# Designing a minibinder for a Corynebacterium DUF448 protein

The target is a DUF448 domain-containing protein from Corynebacterium: MRTCIATRQVLPEKVLLRCVASHRPDGTVVILPDPRRRSPGRGAWISPTVDAWETAVSRRAFSRALRVPADADPGPVRDYIGHIGRDHPRQAERTEH

The starting binder, our first baseline, is: PIPMNPDQEDDMLLYKAQLEAGDLEDLRAEDYKEAIRLFTDQGEIELAELAQRKYNEWLARNQ

The two are predicted to dock like this:
């Protein structure tokens, strides 16, 4: 069970998206989706919906949960959520395990 | 109670959910210390005690 940073709901890991911080060589920080849960270090868990993403962004929850600067870019997570929503049932089946 | 900014309030509510659910894998010493401080400042005595108990368990595992 994991806690969604946007809704604070406690849900099974299989229905949440793990996110991690990535420090770029140019000194910028991005927040990346980690759907395979293979990235080491601190994670933040979020419901994979646009509404949850928008809530987390409005409260700066990604940056605080991952302990990174407030200007860290959460865009890659939004892009991933959009892609799994537009993709076909193959993607949906993979998120059910 | 000591005034909190919205970010601290959001953090406190997330800590509350994590601690009550036993979702502790991403919590480290600094997280427990911050949770205890936030709950104590807000007069949330039961939550501060819960956070302290979980922190003591974490310390025992990380000796």
């Amino acid at each position: 069970m994991r806690t969604c940073i946007a809704t604070r709901q406690v849900l099974p890991e299989k229905v949440l998206l793990r996110c991690v911080a990535s420090h770029r060589p140019d000194g910028t920080v991005v927040i990346l989706p980690d759907p395979r849960r293979r990235s080491p270090g601190r994670g933040a868990w979020i419901s994979p919906t646009v509404d949850a993403w928008e809530t987390a962004v409005s409260r700066r929850a990604f940056s605080r949960a991952l302990r990174v600067p407030a200007d860290a870019d959460p865009g890659p997570v939004r892009d991933y959520i959009g892609h799994i929503g537009r993709d076909h049932p193959r993607q949906a089946e993979r998120t059910e395990h | 109670p000591i005034p909190m900014n919205p970010d601290q309030e959001d953090d406190m509510l997330l800590y509350k959910a994590q601690l009550e659910a036993g979702d502790l894998e991403d919590l480290r010493a600094e997280d427990y210390k911050e949770a205890i401080r936030l709950f104590t400042d807000q007069g949330e005595i039961e939550l501060a005690e819960l956070a302290q108990r979980k922190y003591n368990e974490w310390l025992a595992r990380n000796q």

All structures and binding outcomes here are computed, and none has been tested in the lab.

## The first helix and the central loop

Problem: Asp7, in the binder's first helix, forms salt bridges with target Arg60 and Arg64 and rests against the latter. Does the Asp7 to Trp variant improve predicted binding?

Solution: No, it is a regression. Trp7 lies against target Arg59 and Arg60, and binder Leu14 gains contact with target Arg8. However, the salt bridges at position 7 vanish, as does the one between binder Asp10 and target Arg64. Aromatic packing seems a poor substitute for charge pairing here.

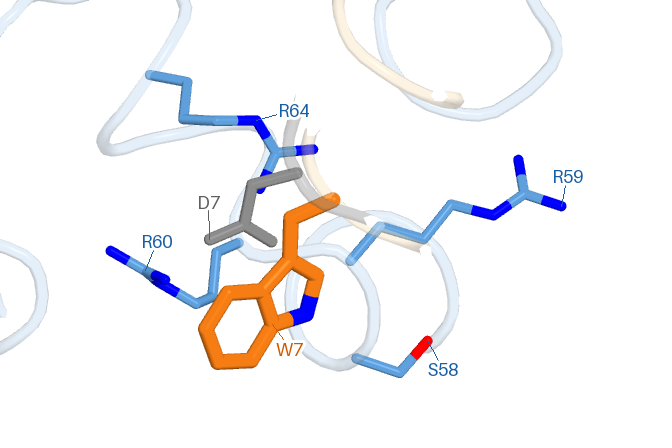
Asp7 to Trp near target Arg59, Arg60 and Arg64, with the old side chain gray, the new one orange and target residues blue. The close-ups each come from a single predicted structure, whose polar contacts are dashed; only those that persist from model to model count as bonds in the text.

Problem: Binder Ala17 grazes target Thr3, Arg8 and Val10. In the binder's central loop, Asp23 and Glu25 both pair with target Arg2, and Asp23 also hydrogen-bonds to target Thr3. Would combining Ala17 to Arg, Asp23 to Gly and Glu25 to Asp make predicted binding better or worse?

Solution: Far worse, and the binder can no longer be placed reliably on the target. Removing an acid and adding a positive charge probably both suit this arginine-rich surface poorly, though this variant cannot separate the edits.

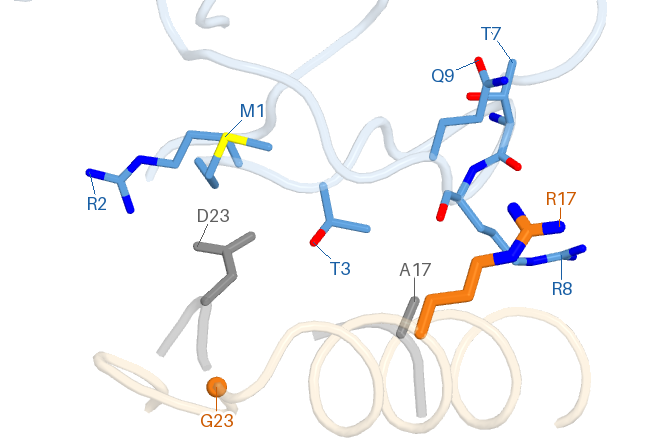
Asp23 to Gly and Ala17 to Arg, overlaid on the baseline pose near target Arg2, Thr3 and Arg8.

## Around the contact surface

Problem: Binder Leu27 in the loop, and Lys33 and Arg37 in the second helix, make no lasting contact with the target. Which way do Leu27 to Met, Lys33 to Leu and Arg37 to Gln together shift predicted affinity?

Solution: Upward, and all three edits enter the baseline. The new residues also stay off the target, so contacts do not explain the gain. Shedding positive charge might help, but no single edit can take the credit.

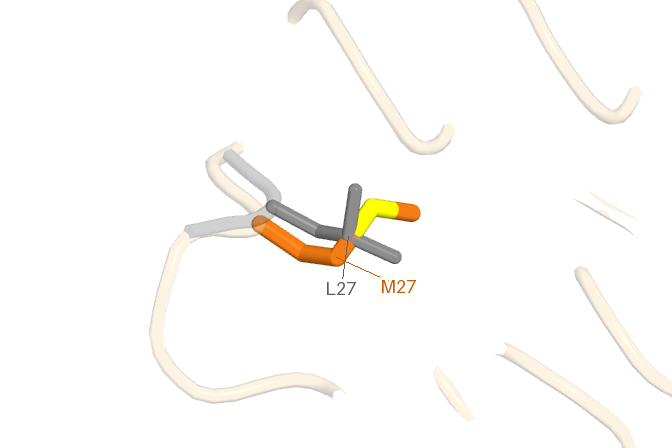
Leu27 to Met, with no target residue near enough to draw.

Problem: Ile2, near the binder's N-terminus, has no consistent partner on the target. Does Ile2 to Lys cost us any predicted binding?

Solution: No, the model shows a gain, and Lys2 is carried forward. It finds no partner either, leaving the cause unclear. Since this edit adds positive charge, making the binder more negative cannot be the whole story.

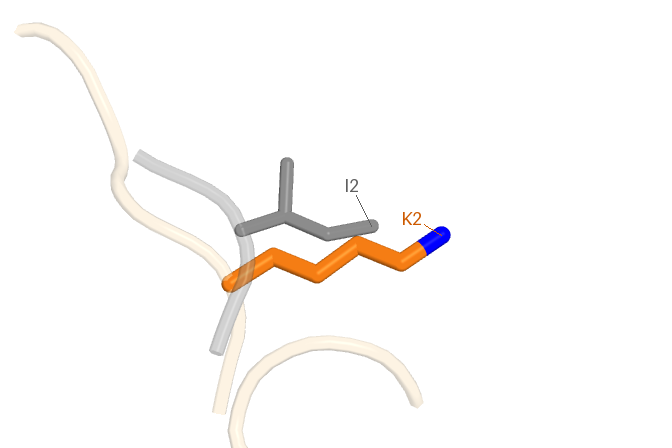
Ile2 to Lys, with no target residue within drawing range.

## The acids facing target Arg2, Arg60 and Arg64

Problem: Binder Asp7 still pairs with target Arg60 and Arg64. Is Asp7 to Asn neutral as far as predicted binding goes?

Solution: No, it is detrimental, so Asp7 stays. Asn7 only brushes target Arg59 and Arg60. Asparagine is nearly the same size as aspartate but uncharged, which suggests that charge is what holds this position to the arginines.

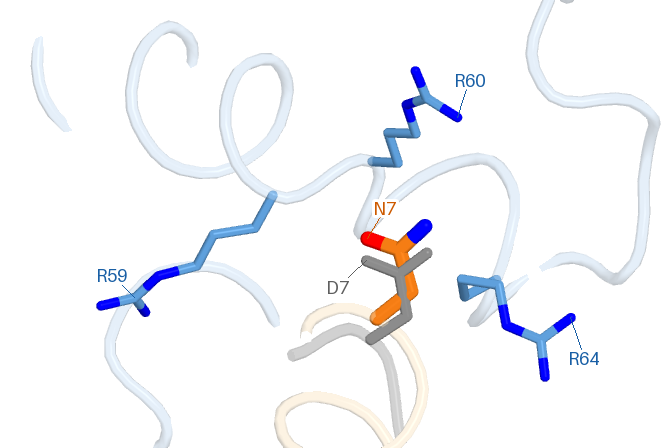
Asp7 to Asn beside target Arg59, Arg60 and Arg64.

Problem: Binder Glu25 leans on target Arg2 and forms a salt bridge with it. How does predicted affinity change with Glu25 to Asp?

Solution: It holds about steady, and the baseline keeps Glu25. Asp25 preserves both the packing and the salt bridge, so an acid of either length appears able to reach.

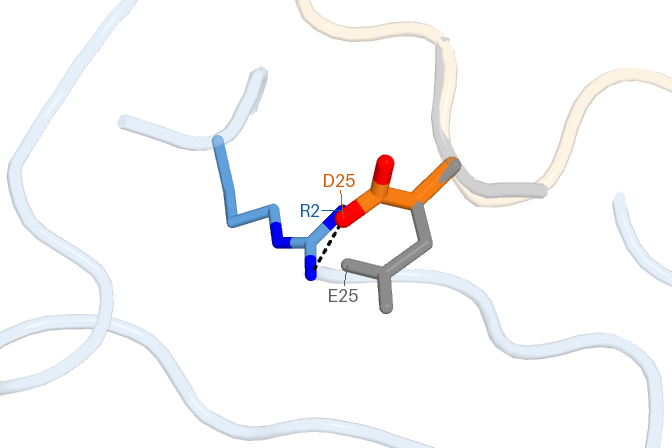
Glu25 to Asp beside target Arg2.

Problem: Binder Asp23 packs and pairs with target Arg2 while hydrogen-bonding to the backbone and side chain of target Thr3. Does Asp23 to Gly alone improve predicted binding?

Solution: No, it is a large regression, with no dependable bound arrangement. Glycine removes the side chain behind that network and may also loosen the loop. This edit alone could account for the earlier result with Arg17, Gly23 and Asp25, although Arg17 remains untested by itself.

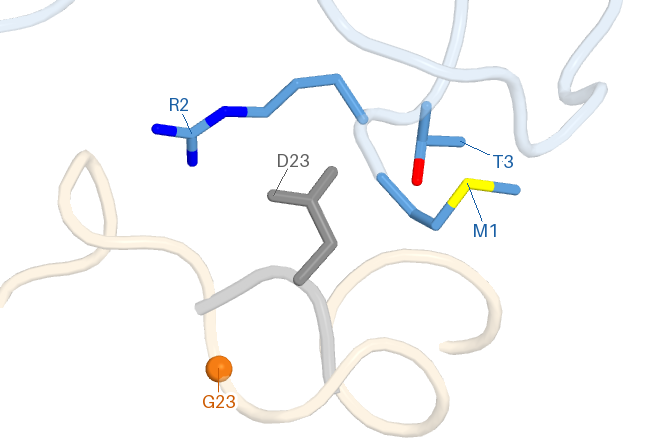
Asp23 to Gly, overlaid on the baseline pose near target Met1, Arg2 and Thr3.

Problem: Binder Asp7 bridges target Arg60 and Arg64, while Met12 on the same helix has no stable target contact. Would a variant with Asp7 to Glu and Met12 to Tyr be expected to bind better or worse than the baseline?

Solution: Better, and both edits are kept. Glu7 makes the same contacts as the aspartate, and Tyr12 stays out of the interface. Glutamate's longer reach and greater liking for helices could help, but the contacts show no clear cause, and either edit may be responsible.

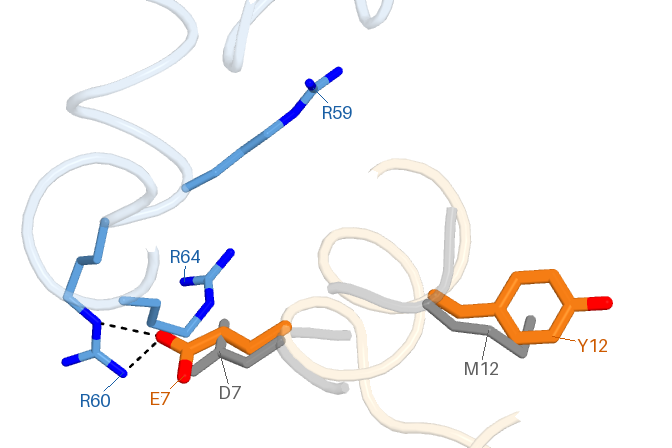
Asp7 to Glu and Met12 to Tyr, shown with target Arg59, Arg60 and Arg64.

## Along the helical faces

Problem: In the binder's first helix, Glu7 pairs with target Arg60 and Arg64, Asp10 pairs with target Arg8, Arg59 and Arg64, and Leu19 has no regular partner. Which way do Glu7 to Asp, Asp10 to Phe and Leu19 to Phe move predicted affinity?

Solution: Sharply downward. Phe10 lies against target Arg59, Ala61 and Arg64 but cannot form salt bridges, and Asp7 now pairs only with target Arg60. Binder Asp26 also trades its hydrogen bond to target Trp45 for a salt bridge with target Arg2. Losing the acid amid the arginine cluster is the likeliest cause, though it is not isolated.

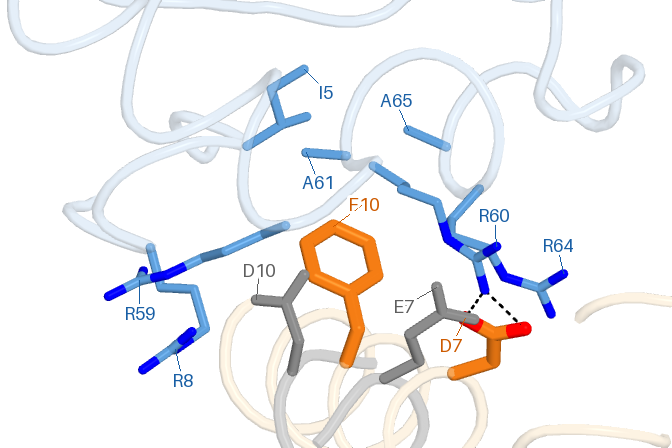
Asp10 to Phe and Glu7 to Asp among target Arg8, Arg59, Arg60, Ala61 and Arg64.

Problem: Binder Asp11 sits against target Arg64 in a salt bridge, and binder Ala17 lightly touches target Thr3, Arg8 and Val10. Do Asp11 to Leu and Ala17 to Thr cost any predicted binding?

Solution: Yes, a great deal is lost. Thr17 settles against target Thr3, but Leu11 loses hold of the target. The missing charge pair is a plausible reason, and threonine, whose branched side chain is less comfortable in a helix, may add to the cost.

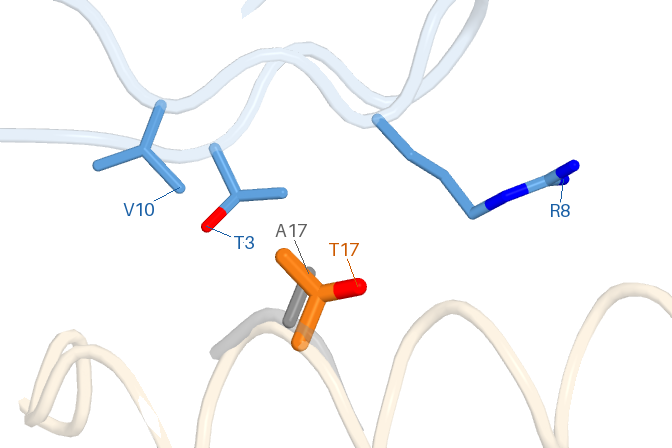
Ala17 to Thr beside target Thr3, Arg8 and Val10.

Problem: Along the binder's first helix, Asp11 pairs with target Arg64, Gln18 touches target Thr3, and Ala21 meets target Val10. Is the combination of Asp11 to Glu, Gln18 to Arg and Ala21 to Asn neutral for predicted binding?

Solution: No, it is strongly detrimental. Each new residue keeps the old contacts, and binder Asp26 even gains a salt bridge with target Arg2, so contacts do not explain the drop. Arg18 may be repelled by the positive surface, or polar Asn21 may be a poor neighbor for a valine.

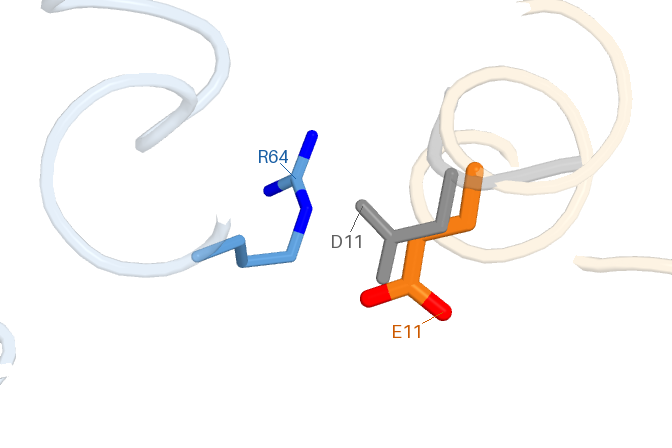
Asp11 to Glu beside target Arg64.

Problem: Binder Glu7 bridges target Arg60 and Arg64, binder Leu13 rests on target Arg8, and Glu34 in the binder's second helix pairs with target Arg67. What happens to predicted affinity with Glu7 to Ile, Leu13 to Arg and Glu34 to Lys?

Solution: It falls steeply, and the modelled complex becomes unreliable. The edits remove acids and put positive side chains where the target presents arginines. Repulsion probably replaces attraction, although each edit's share is unknown.

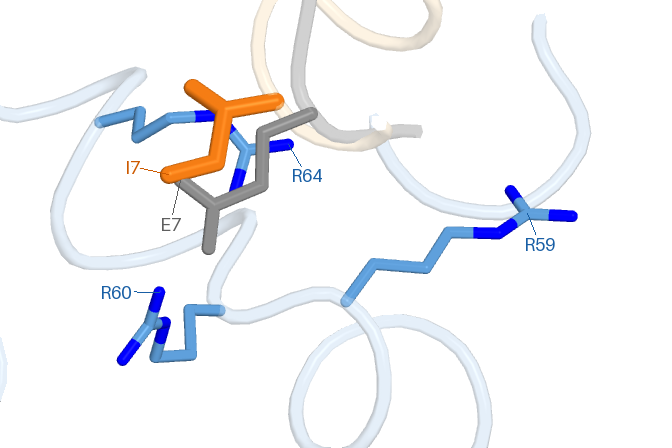
Glu7 to Ile, overlaid on the baseline pose near target Arg59, Arg60 and Arg64.

Problem: Binder Glu7 and Asp11 both pair with target Arg64, and Glu7 also reaches target Arg60. Binder Leu14 nestles against target Thr3 and Ile5. Do Glu7 to Asp, Asp11 to Asn and Leu14 to Glu improve predicted binding?

Solution: No, this is a major regression, and no trustworthy placement emerges. Net charge is unchanged, so where the charges sit seems to matter. The variant takes an acid away from an arginine and puts one against hydrophobic target Ile5, and either change could hurt.

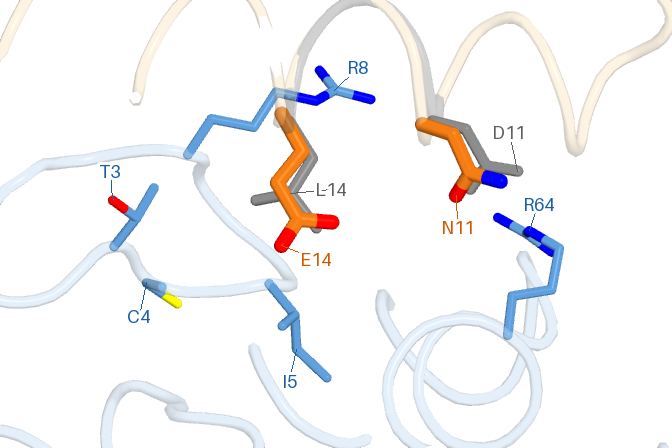
Leu14 to Glu and Asp11 to Asn, overlaid on the baseline pose near target Thr3, Ile5, Arg8 and Arg64.

## The loop and the start of each helix

Problem: Binder Asp23 ties the loop to target Arg2 and Thr3. Would the Asp23 to Trp variant be expected to bind better or worse than the baseline?

Solution: Much worse, with the binder's position left uncertain. Tiny glycine and bulky tryptophan fare alike here, which points to the loss of aspartate's charge and hydrogen bonds as the shared cause.

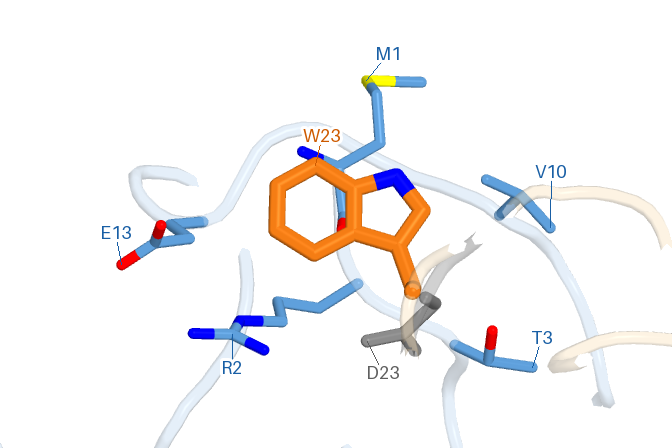
Asp23 to Trp, overlaid on the baseline pose near target Arg2, Thr3 and Val10.

Problem: Binder Glu7 pairs with target Arg60 and Arg64, and binder Glu25 with target Arg2. In which direction do Glu7 to Pro and Glu25 to Arg shift predicted affinity?

Solution: Far downward, and the model finds no convincing way to seat the binder. Both acids are gone, and Arg25 would face a like charge. Proline might also disturb the helix, but these effects cannot be told apart.

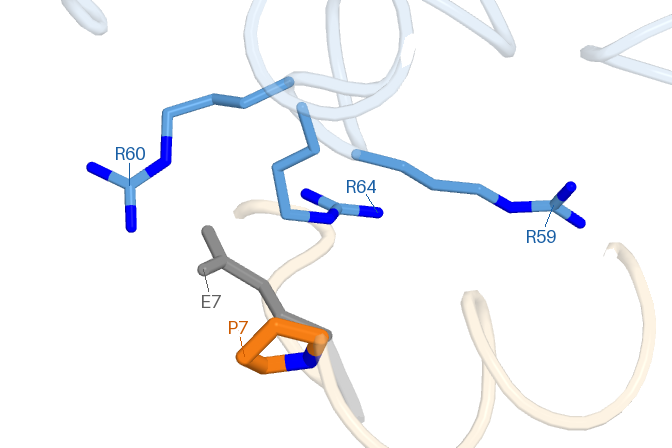
Glu7 to Pro, overlaid on the baseline pose near target Arg59, Arg60 and Arg64.

Problem: Besides its salt bridges to target Arg60 and Arg64, binder Glu7 lies along the latter residue. Does Glu7 to Thr cost anything in predicted binding?

Solution: Yes, modelled binding weakens. Thr7 still touches target Arg64 but forms no salt bridge. As with tryptophan and asparagine, an uncharged side chain apparently cannot stand in for the acid.

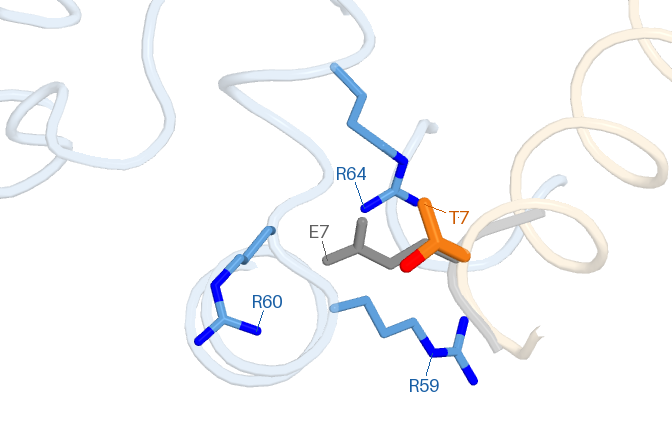
Glu7 to Thr beside target Arg59, Arg60 and Arg64.

Problem: Glu30, in the binder's second helix, pairs with target Arg42 and leans on target Arg67. Is Glu30 to Asp neutral for predicted binding?

Solution: Yes, roughly neutral, and the baseline keeps Glu30. The shorter Asp30 loses the salt bridge and only skims target Arg67. Binder Asp31 pairs with both of these arginines, which may make the loss affordable.

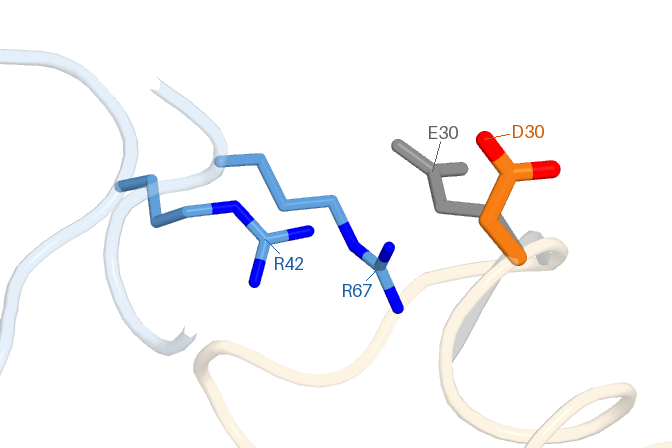
Glu30 to Asp beside target Arg42 and Arg67.

## The whole interface

The best design carries Ile2 to Lys, Asp7 to Glu, Met12 to Tyr, Leu27 to Met, Lys33 to Leu and Arg37 to Gln. It is predicted to bind far better than the start, through a confidently modelled interface.

Its sequence is: PKPMNPEQEDDYLLYKAQLEAGDLEDMRAEDYLEAIQLFTDQGEIELAELAQRKYNEWLARNQ

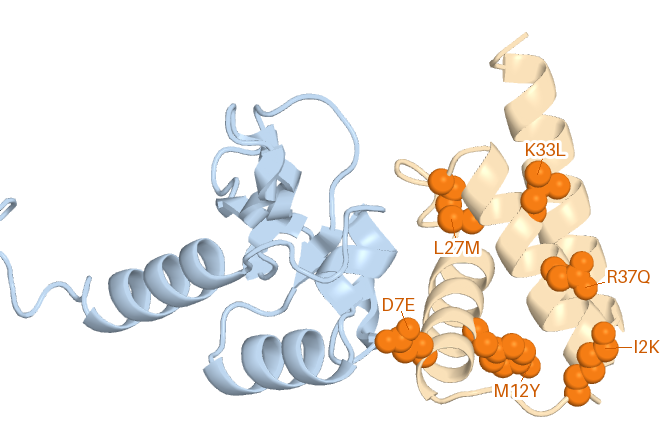
The final complex, with the target pale blue, the binder pale orange and side chains that differ from the start as orange spheres.

The predictions favor acids placed directly against the target's arginines. Single edits make the clearest case at binder position 23, where aspartate engages target Arg2 and Thr3, and position 7, where glutamate or aspartate spans target Arg60 and Arg64. Binder Asp10 and Asp11 also look worth keeping, though that evidence comes from combined edits. Either acid serves at positions 25 and 30.

The models also place the binder's nonpolar Leu13, Leu14 and Ala21, along with uncharged Gln18, over target Thr3, Ile5, Arg8 and Val10. Binder Tyr15, Asp26, Asp31 and Glu34 add polar contacts around target Arg42, Trp45 and Arg67, but no variant tests them. Positions outside the interface deserve attention too, since every predicted gain includes an edit there.

The predictions disfavor replacing interface acids with uncharged or positive residues. Less directly, they argue against adding arginines to the binding face or making its nonpolar patch polar. They favor a binder that keeps each acid within reach of its target arginine and leaves the packing between them intact.